Q: A histidine sits amid the binding site on AGAP008481-PA, within reach of two helices of a 67-residue minibinder. These are the sequences.

Target: MNNFTGFSDLCIPATRTEDLKPIIQEAIELGYSNVAIEQVVDVTKSAVNNQDVVPKPFCLKELKAAFGGQIRLLNRLTVVFGDATVSLLLNRSNNIRCYNLIAALPISDTSYQYACQTMTCDIITYNQASIHLRTTRNFYYLAVDRNIAFEIKYSPAIVTPADRKQTITRAHRYHMTGKSRNVIISSGATNPFQLRSPYDIANLGLIFGLTEEKSKEAIRGVPNRTLLSAEGRRLGKAGVVIARREPNRDDSDDYSDSELEEDISDDENGDAEHEKDVNMDDHDETDEDVDADAETKRPPKKMAKH

Starting binder: MDMAELYEEVMDFIEENGDEELFELLQDFMIDAFEAWLNIGSPEAFDRIVDYWEERLYRRMEERRRR

This is the structural model for those sequences.
């Protein structure tokens, strides 16, 4: 099992390889160690009959040939969905097993709750149409207990003032709802000029309502734990011992998709529920503090902090 | 007062009182801070923005407490 370290950017939208190369080169120069290339599927509009609705992952072969010793390149699937039938589609998908990360993109408050509570995913994210969606504190903490990260994508905020306001508001809702626990900050970059260094993002996190520690963790500790949890999910499904393959740790995909592909043939269980045991979060689990009755305001108001 | 402490105090007040107008004011503050981060990036410009907004936010909180 890999141990993920360094700074991470888990959302770089897929495009032509020649357009990705400058973005990956900039990420390397800025000091990122892990990046995930995002493919999106919208299952609310898919009418694919007998075919796997999940696309094959972006082929990383050329990028790994160019950059493979300098940065870890990963595949991410983002799934736009509106109801619980998404799990049926994903459970029968062979292609989904080729992705390192699964991000949920719910399009309604109800599907947002489903992502938090039940859907097998590693990240909850949004698009421009869904950025306004909300969940409750209880569902937010269910997602936290399942090691699910809540994503903020900053490149839209760089590009337009309207997206800037929407992004800041979304981030502050994470604070209001769940004290910004398990937040990650990703770029969403479509060109290299939209990337910012990890140190710049640490300051940006304060604008997004994170504490200084959570800002640093949003590009390092939280995304890396998310990557580790996602890898454990895949390996548990496959039941394959992979400790012996490490002479080449880079998972070049021309490696025939192979060693991780064995997981693919293995529909044996959606062991989604095995991720629920995240009681390791030792932070103020003293629930008293949290039974705010949010309907009113709650709180431990406290300016007693310095 | 640093920005994170100010943010948390104001957000706690918003949460306790359900004050949507103060929430919008907080968003305006963060938009200003973002623009400084994007365009200037100097610590002094950032500190001036925080000082400016600190007074406005406290004044608004004080007005709400009197009701």
């Amino acid at each position: 099992m890999n141990n993920f370290t360094g700074f991470s950017d888990l959302c770089i939208p897929a495009t032509r390889t020649e357009d990705l190369k400058p973005i990956i080169q900039e990420a390397i120069e800025l000091g990122y160690s892990n990046v995930a290339i995002e493919q999106v599927v919208d299952v609310t509009k898919s009418a694919v009959n007998n075919q796997d609705v999940v696309p094959k992952p972006f082929c990383l072969k050329e990028l790994k040939a160019a950059f493979g010793g300098q940065i870890r390149l990963l595949n991410r699937l983002t799934v736009v969905f509106g109801d619980a039938t998404v799990s049926l589609l994903l459970n029968r998908s062979n292609n989904i097993r080729c992705y390192n990360l699964i991000a949920a993109l719910p399009i309604s408050d109800t599907s947002y709750q489903y992502a938090c509570q039940t859907m097998t995913c590693d990240i909850i994210t949004y698009n421009q149409a869904s950025i306004h969606l909300r969940t409750t504190r209880n569902f937010y903490y269910l997602a936290v207990d399942r090691n699910i990260a809540f994503e903020i994508k900053y490149s839209p905020a760089i590009v337009t003032p309207a997206d800037r306001k929407q992004t800041i508001t979304r981030a502050h809702r994470y604070h209001m709802t769940g004290k910004s626990r398990n937040v990650i900050i990703s770029s969403g970059a479509t060109n290299p000029f939209q990337l910012r260094s990890p140190y710049d993002i640490a300051n940006l996190g304060l604008i997004f309502g994170l504490t200084e520690e959570k800002s640093k963790e949003a590009i390092r500790g939280v995304p890396n734990r998310t990557l580790l949890s996602a890898e454990g999910r895949r390996l548990g499904k496959a039941g394959v011992v992979i400790a012996r393959r490490e002479p080449n740790r880079d998972d070049s995909d021309d490696y025939s998709d192979s060693e991780l592909e064995e997981d693919i043939s293995d529909d044996e269980n959606g062991d989604a529920e095995h991720e629920k045991d995240v009681n390791m979060d030792d932070h103020d689990e003293t629930d008293e503090d949290v039974d705010a009755d949010a309907e009113t305001k709650r709180p431990p108001k406290k300016m007693a902090k310095h | 007062m640093d920005m994170a402490e100010l943010y948390e105090e104001v957000m706690d007040f918003i949460e306790e009182n359900g004050d949507e107008e103060l929430f919008e004011l907080l968003q305006d503050f963060m938009i200003d801070a973002f623009e400084a981060w994007l365009n200037i990036g100097s610590p002094e410009a950032f500190d001036r923005i925080v000082d400016y907004w600190e007074e406005r936010l406290y004044r608004r909180m004080e007005e709400r407490r009197r009701r």

What surrounds that histidine?

A: It is the target's H172, with H175 and M176 to one side and a hydrophobic patch including I158, I168, L204 and I207 to the other. Every structure and binding outcome here is a computed prediction, not a measurement.

Q: The first round is Y7→M, in the binder's first helix, where the tyrosine rests against the target's H172, H175 and G209. Is the prediction a gain, a loss or no change?

A: A loss, so Y7 stays. The variant cannot be placed on the target with confidence. Perhaps a flexible methionine cannot replace a flat ring against the histidines.

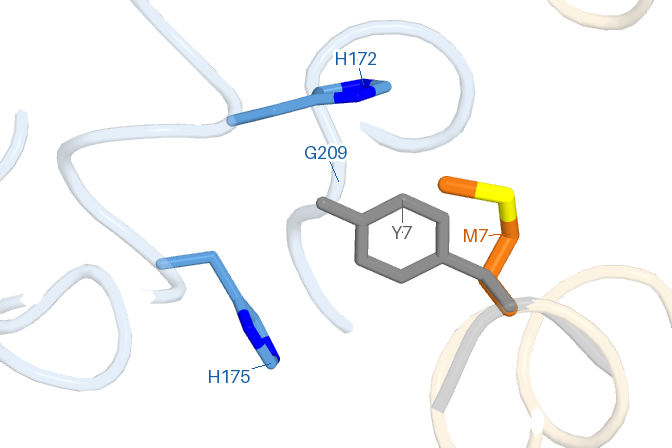
Y7→M overlaid on the earlier pose, with the old side chain gray, the new one orange and the target's H172, H175 and G209 blue. These views use one predicted model apiece and draw its polar contacts as dashes; the text goes by what most predictions agree on, which may be fewer bonds.

Q: In the binder's second helix, F34 nestles among the target's A157, I158, R164, I168, L204 and I207. Is predicted binding enhanced by F34→V?

A: No, diminished, and F34 is kept. Valine reaches only R164 and I207, the binder shifts, and its W37 loses the target's I207. Valine is probably too small to fill this hydrophobic pocket.

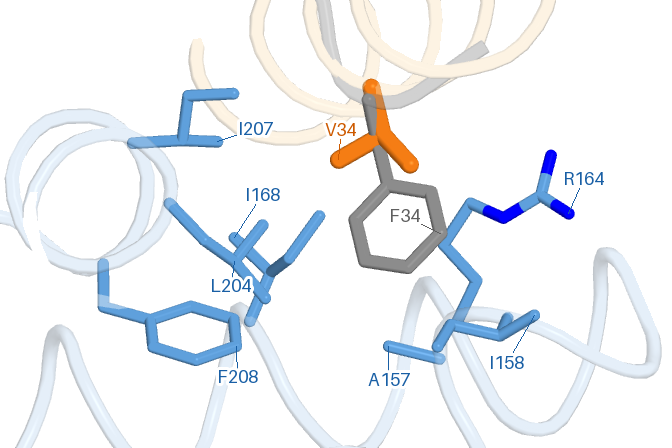
F34→V among the target's A157, I158, R164, I168, L204 and I207.

Q: On the same helix, M30 touches the target's I168, H172 and I207. Would M30→W strengthen the modelled grip?

A: No, it weakens the predicted grip greatly, so M30 stays. No reliable pose emerges, though a plausible reading is that the rigid indole is too bulky for this space.

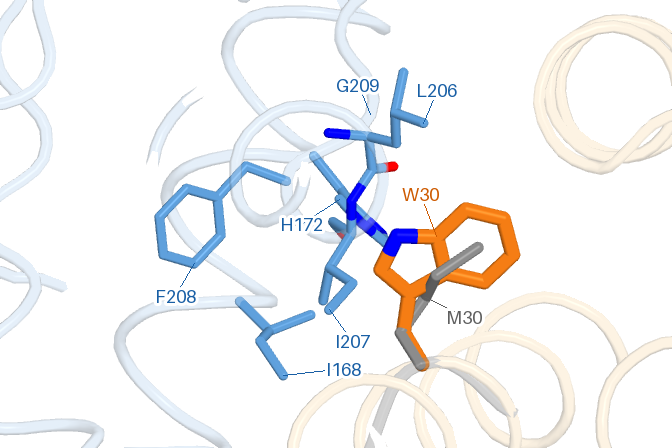
M30→W overlaid on the earlier pose, near the target's I168, H172 and I207.

Q: M11, in the binder's first helix, lies against the target's H172, H175 and M176. What is the expected affinity change for M11→F?

A: An increase, making this the best design so far. F11 keeps H175 and M176 but leaves H172. As the pose shifts, the binder's Y7 gains a hydrogen bond to H175, while its E24 loses a salt bridge to the target's K165. Aromatic rings pack well against histidine and methionine, which may explain the gain.

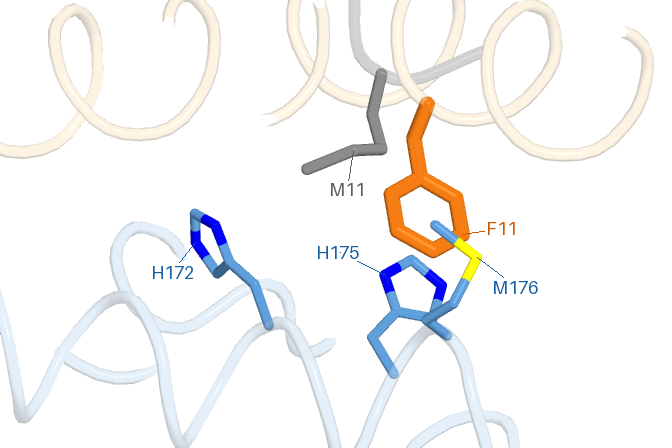
M11→F beside the target's H172, H175 and M176.

Q: With F11 carried forward, the next change is I40→G, in a binder loop with no lasting target contact. Does it reduce predicted affinity?

A: No, it raises it, and G40 joins the best design so far. Glycine has no steady contact either, but the pose shifts, and the binder's E8 replaces Y7 in hydrogen bonding to the target's H175. The contacts don't really explain the gain; glycine might let the loop turn more easily.

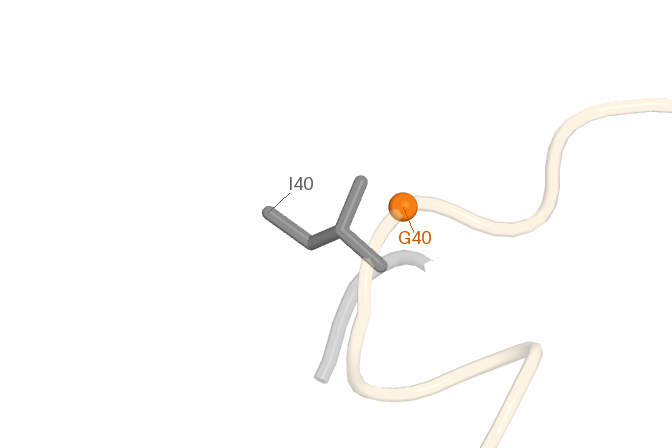
I40→G, with no target residue close enough to draw.

Q: The binder's F34 now touches the target's F208 as well as its earlier pocket partners. Does F34→Y tighten or loosen the modelled complex?

A: It loosens it considerably, and F34 stays. Tyrosine hydrogen bonds to the backbone of the target's Y154, but both it and the binder's W37 lose the target's I158, and the bond from E8 to H175 goes. Accommodating the hydroxyl seems to displace the binder. Taken with valine, this suggests a pocket closely matched to phenylalanine.

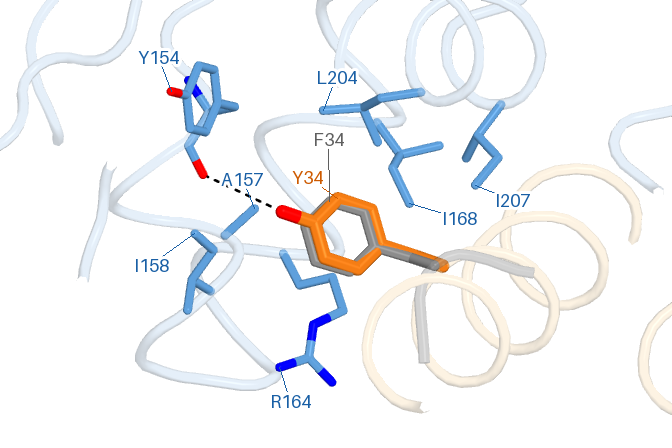
F34→Y among the target's Y154, A157, I158, R164, I168, L204 and I207.

Q: A45, in the binder's third helix, has no regular partner on the target. Is a gain, a loss or no change predicted from A45→V?

A: No change, so it is not adopted. The binder's W37 slips off the target's I158, but valine finds no steady contact, so its extra carbons presumably add nothing.

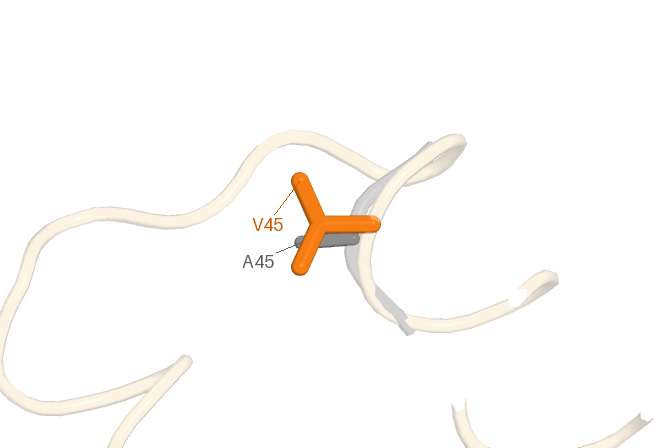
A45→V, with the old binder overlaid on the new pose and no target residue nearby.

Q: F23, in the binder's second helix, leans on the target's H172 and M176. Is computed binding enhanced by F23→Q?

A: No, essentially unaltered, and F23 remains. The pose shifts and glutamine holds no lasting contact, which suggests the ring's packing contributes little in this design.

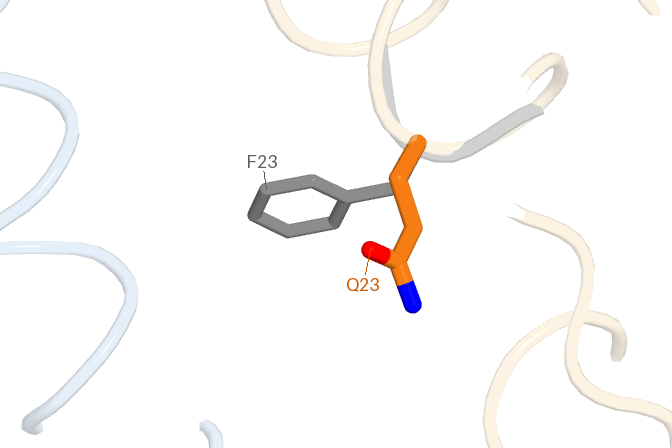
F23→Q, with the old binder overlaid on the new pose and no target residue in range.

Q: D51, in the binder's third helix, makes no persistent target contact. Would D51→E strengthen the grip?

A: No, predicted binding stays roughly where it was, and D51 is retained. Glutamate offers the same charge and also lacks a stable partner. The binder's M3 comes off the target's L206 at no evident cost.

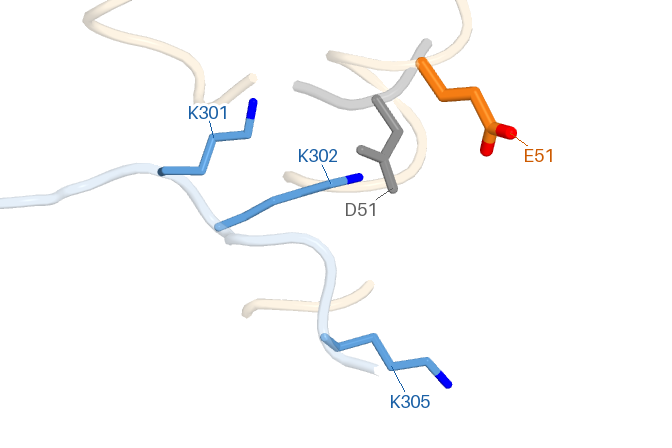
D51→E with the target's K301, K302 and K305.

Q: M1, at the binder's tip, has no steady hold on the target. What affinity change is expected for M1→L?

A: None to speak of, so M1 stays. Leucine is likewise unengaged. The shifted pose loses a salt bridge between the binder's E15 and the target's R137, hinting that this pair is dispensable.

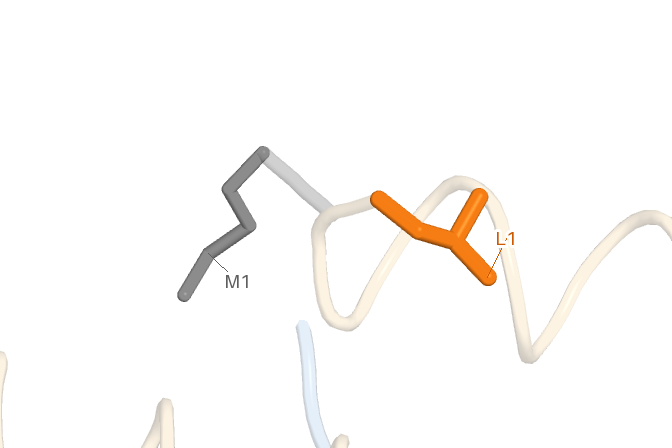
M1→L, with the old binder overlaid on the new pose and no target residue nearby.

Q: Q27, in the binder's second helix, lies against the target's H172 and hydrogen bonds to it. Does Q27→V reduce affinity?

A: No, it raises predicted affinity greatly, and V27 enters the best design so far. Valine only grazes the target's K165, I168 and T169. However, the binder resettles: its Y7 hydrogen bonds to the target's H172 and H175, and its I14 reaches M176, while its E8 lets go of H175. The benefit may be indirect, with glutamine's removal freeing H172 for the tyrosine.

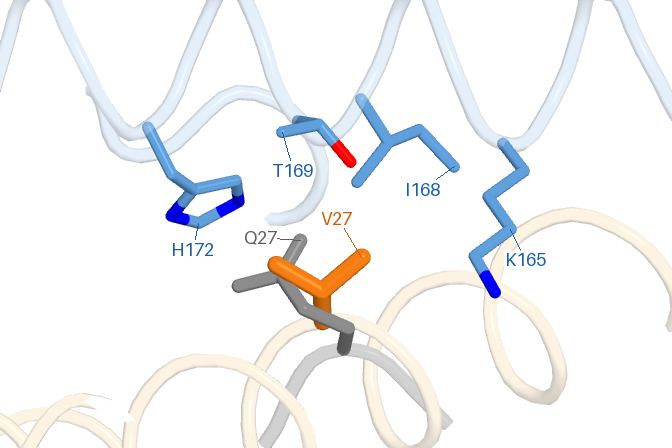
Q27→V near the target's K165, I168, T169 and H172.

Q: Building on V27, this round returns to the binder's A45, still without a target partner. Gain, loss or no change from A45→D?

A: No change is predicted, and alanine stays. Aspartate makes no steady contact either. Tolerance of both valine and a charge fits a position outside the interface.

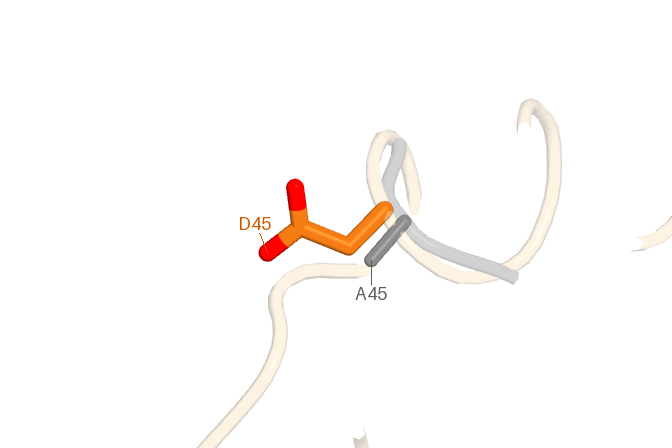
A45→D, with no target residue close enough to show.

Q: E35, in the binder's second helix, rests against the target's R164 and forms a salt bridge with it. Does E35→D enhance predicted binding?

A: No, it is essentially unaltered, so E35 is kept. The shorter aspartate gives up the packing but preserves the salt bridge, so the charge may be enough here.

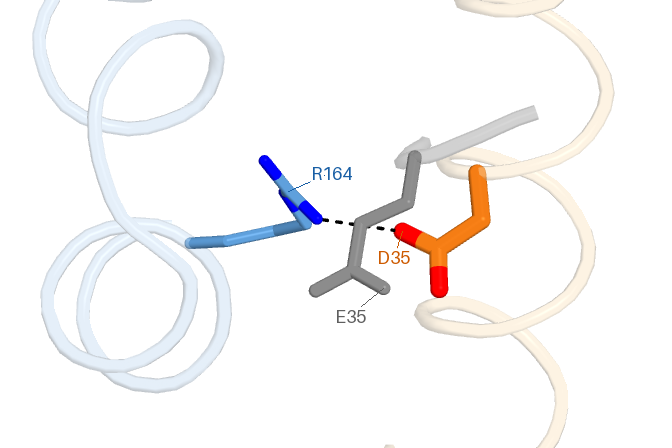
E35→D beside the target's R164.

Q: The binder's M30 now contacts the target's H172 and I207. Would M30→A strengthen its hold?

A: No, modelled binding stays about level, and M30 remains. Alanine touches the target's I168, while the binder's Y7 trades its histidine hydrogen bonds for one to the backbone of the target's I207. Rearrangement seems able to compensate for a smaller residue here, though not for tryptophan's bulk.

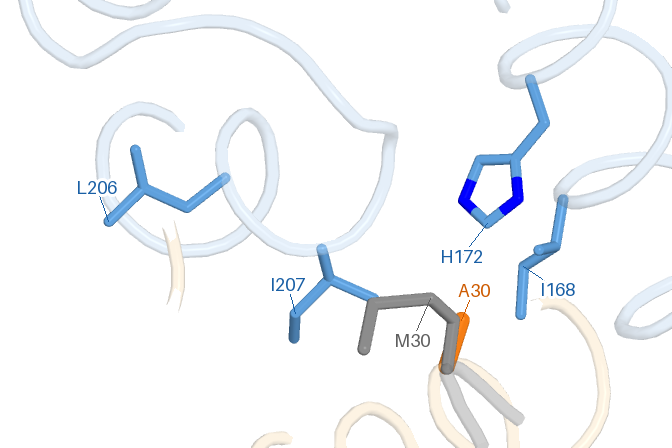
M30→A near the target's I168, H172, L206 and I207.

Q: N39 ends the binder's second helix and has no lasting target contact. What is the expected affinity change for N39→A?

A: Next to none, and it is not carried forward. The binder's E15 picks up contact with the target's M176, but alanine itself stays unengaged, probably explaining the indifference.

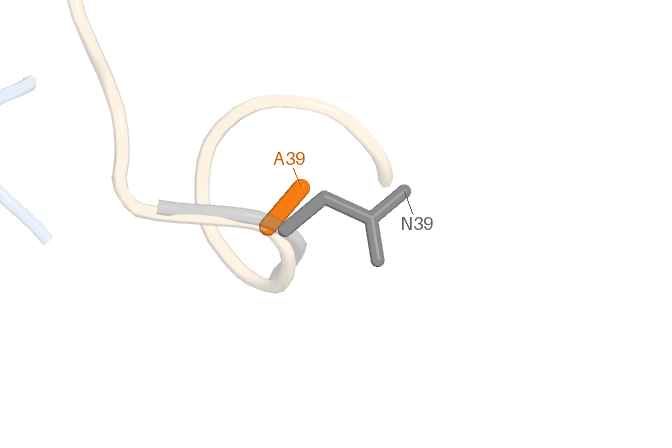
N39→A, with no target residue within drawing distance.

Q: The binder's F23 now lies against the target's H172, R173 and M176. Does F23→W reduce computed affinity?

A: Yes, it reduces it, so F23 stays. Tryptophan keeps H172 and M176 but loses R173. The pose moves, taking the binder's Y7 off the target's H175 and its I14 off M176. Since glutamine is tolerated in an earlier design, the likely problem is bulk disturbing the neighbours.

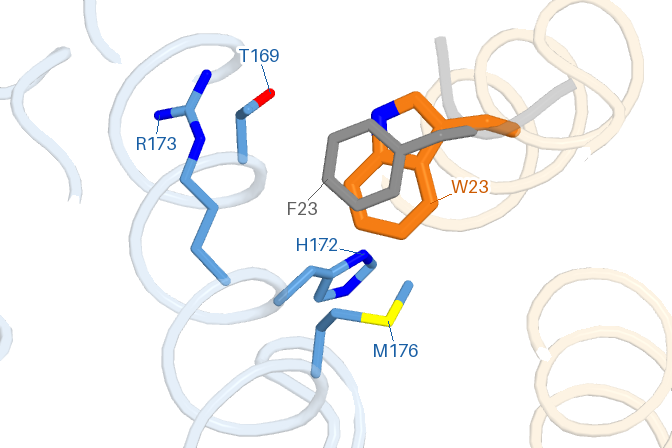
F23→W among the target's T169, H172, R173 and M176.

Q: M3, in the binder's first helix, now only brushes the target's L206. Does M3→G tighten or loosen the complex?

A: Neither; modelled binding is about the same, and M3 is retained. The pose shifts and glycine just skims the target's K301. There is probably little interaction here to lose.

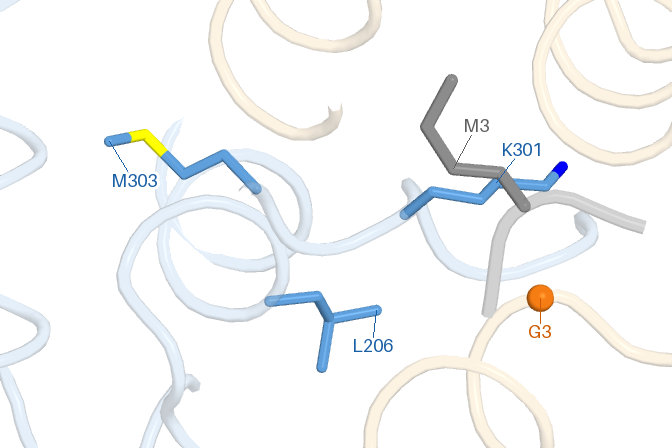
M3→G with the target's L206, K301 and M303.

Q: Which design comes out best overall?

A: The one carrying M11→F, Q27→V and I40→G. It is predicted to bind far better than the start, with a confidently modelled interface.

Its sequence is: MDMAELYEEVFDFIEENGDEELFELLVDFMIDAFEAWLNGGSPEAFDRIVDYWEERLYRRMEERRRR

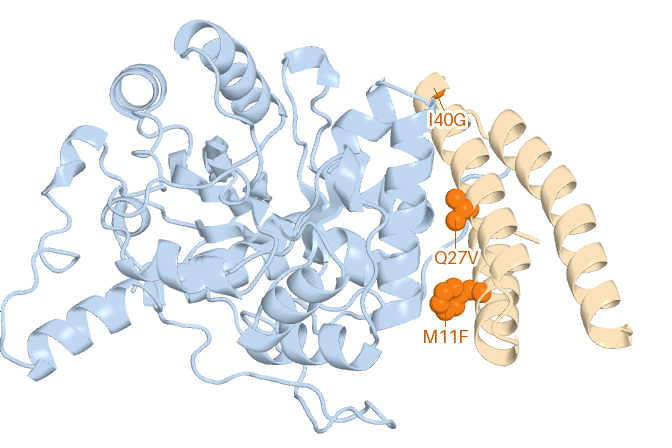
The final complex, with the target pale blue, the binder pale orange and the side chains that differ from the start as orange spheres.

Q: So what does this target want from a binder?

A: The predictions favor aromatic residues on two neighbouring surfaces. At the target's hydrophobic patch, they favor phenylalanine at binder position 34, over both the smaller valine and the hydroxyl-bearing tyrosine. The binder's I31, A33, W37 and L38 pack around it, though no round tests them. At the target's H172, H175 and M176, they favor tyrosine at binder position 7 and phenylalanine at 11 over methionine at either.

Elsewhere on the binder, they strongly favor small, nonpolar valine over glutamine at 27, despite the lost hydrogen bond, and they favor glycine in the loop at 40. Either acidic residue at 35 pairs with the target's R164. Binder positions 23 and 30 each tolerate a smaller side chain, but tryptophan is disfavored at both, and the changes tried at the binder's N-terminus and in its third helix bring no predicted benefit.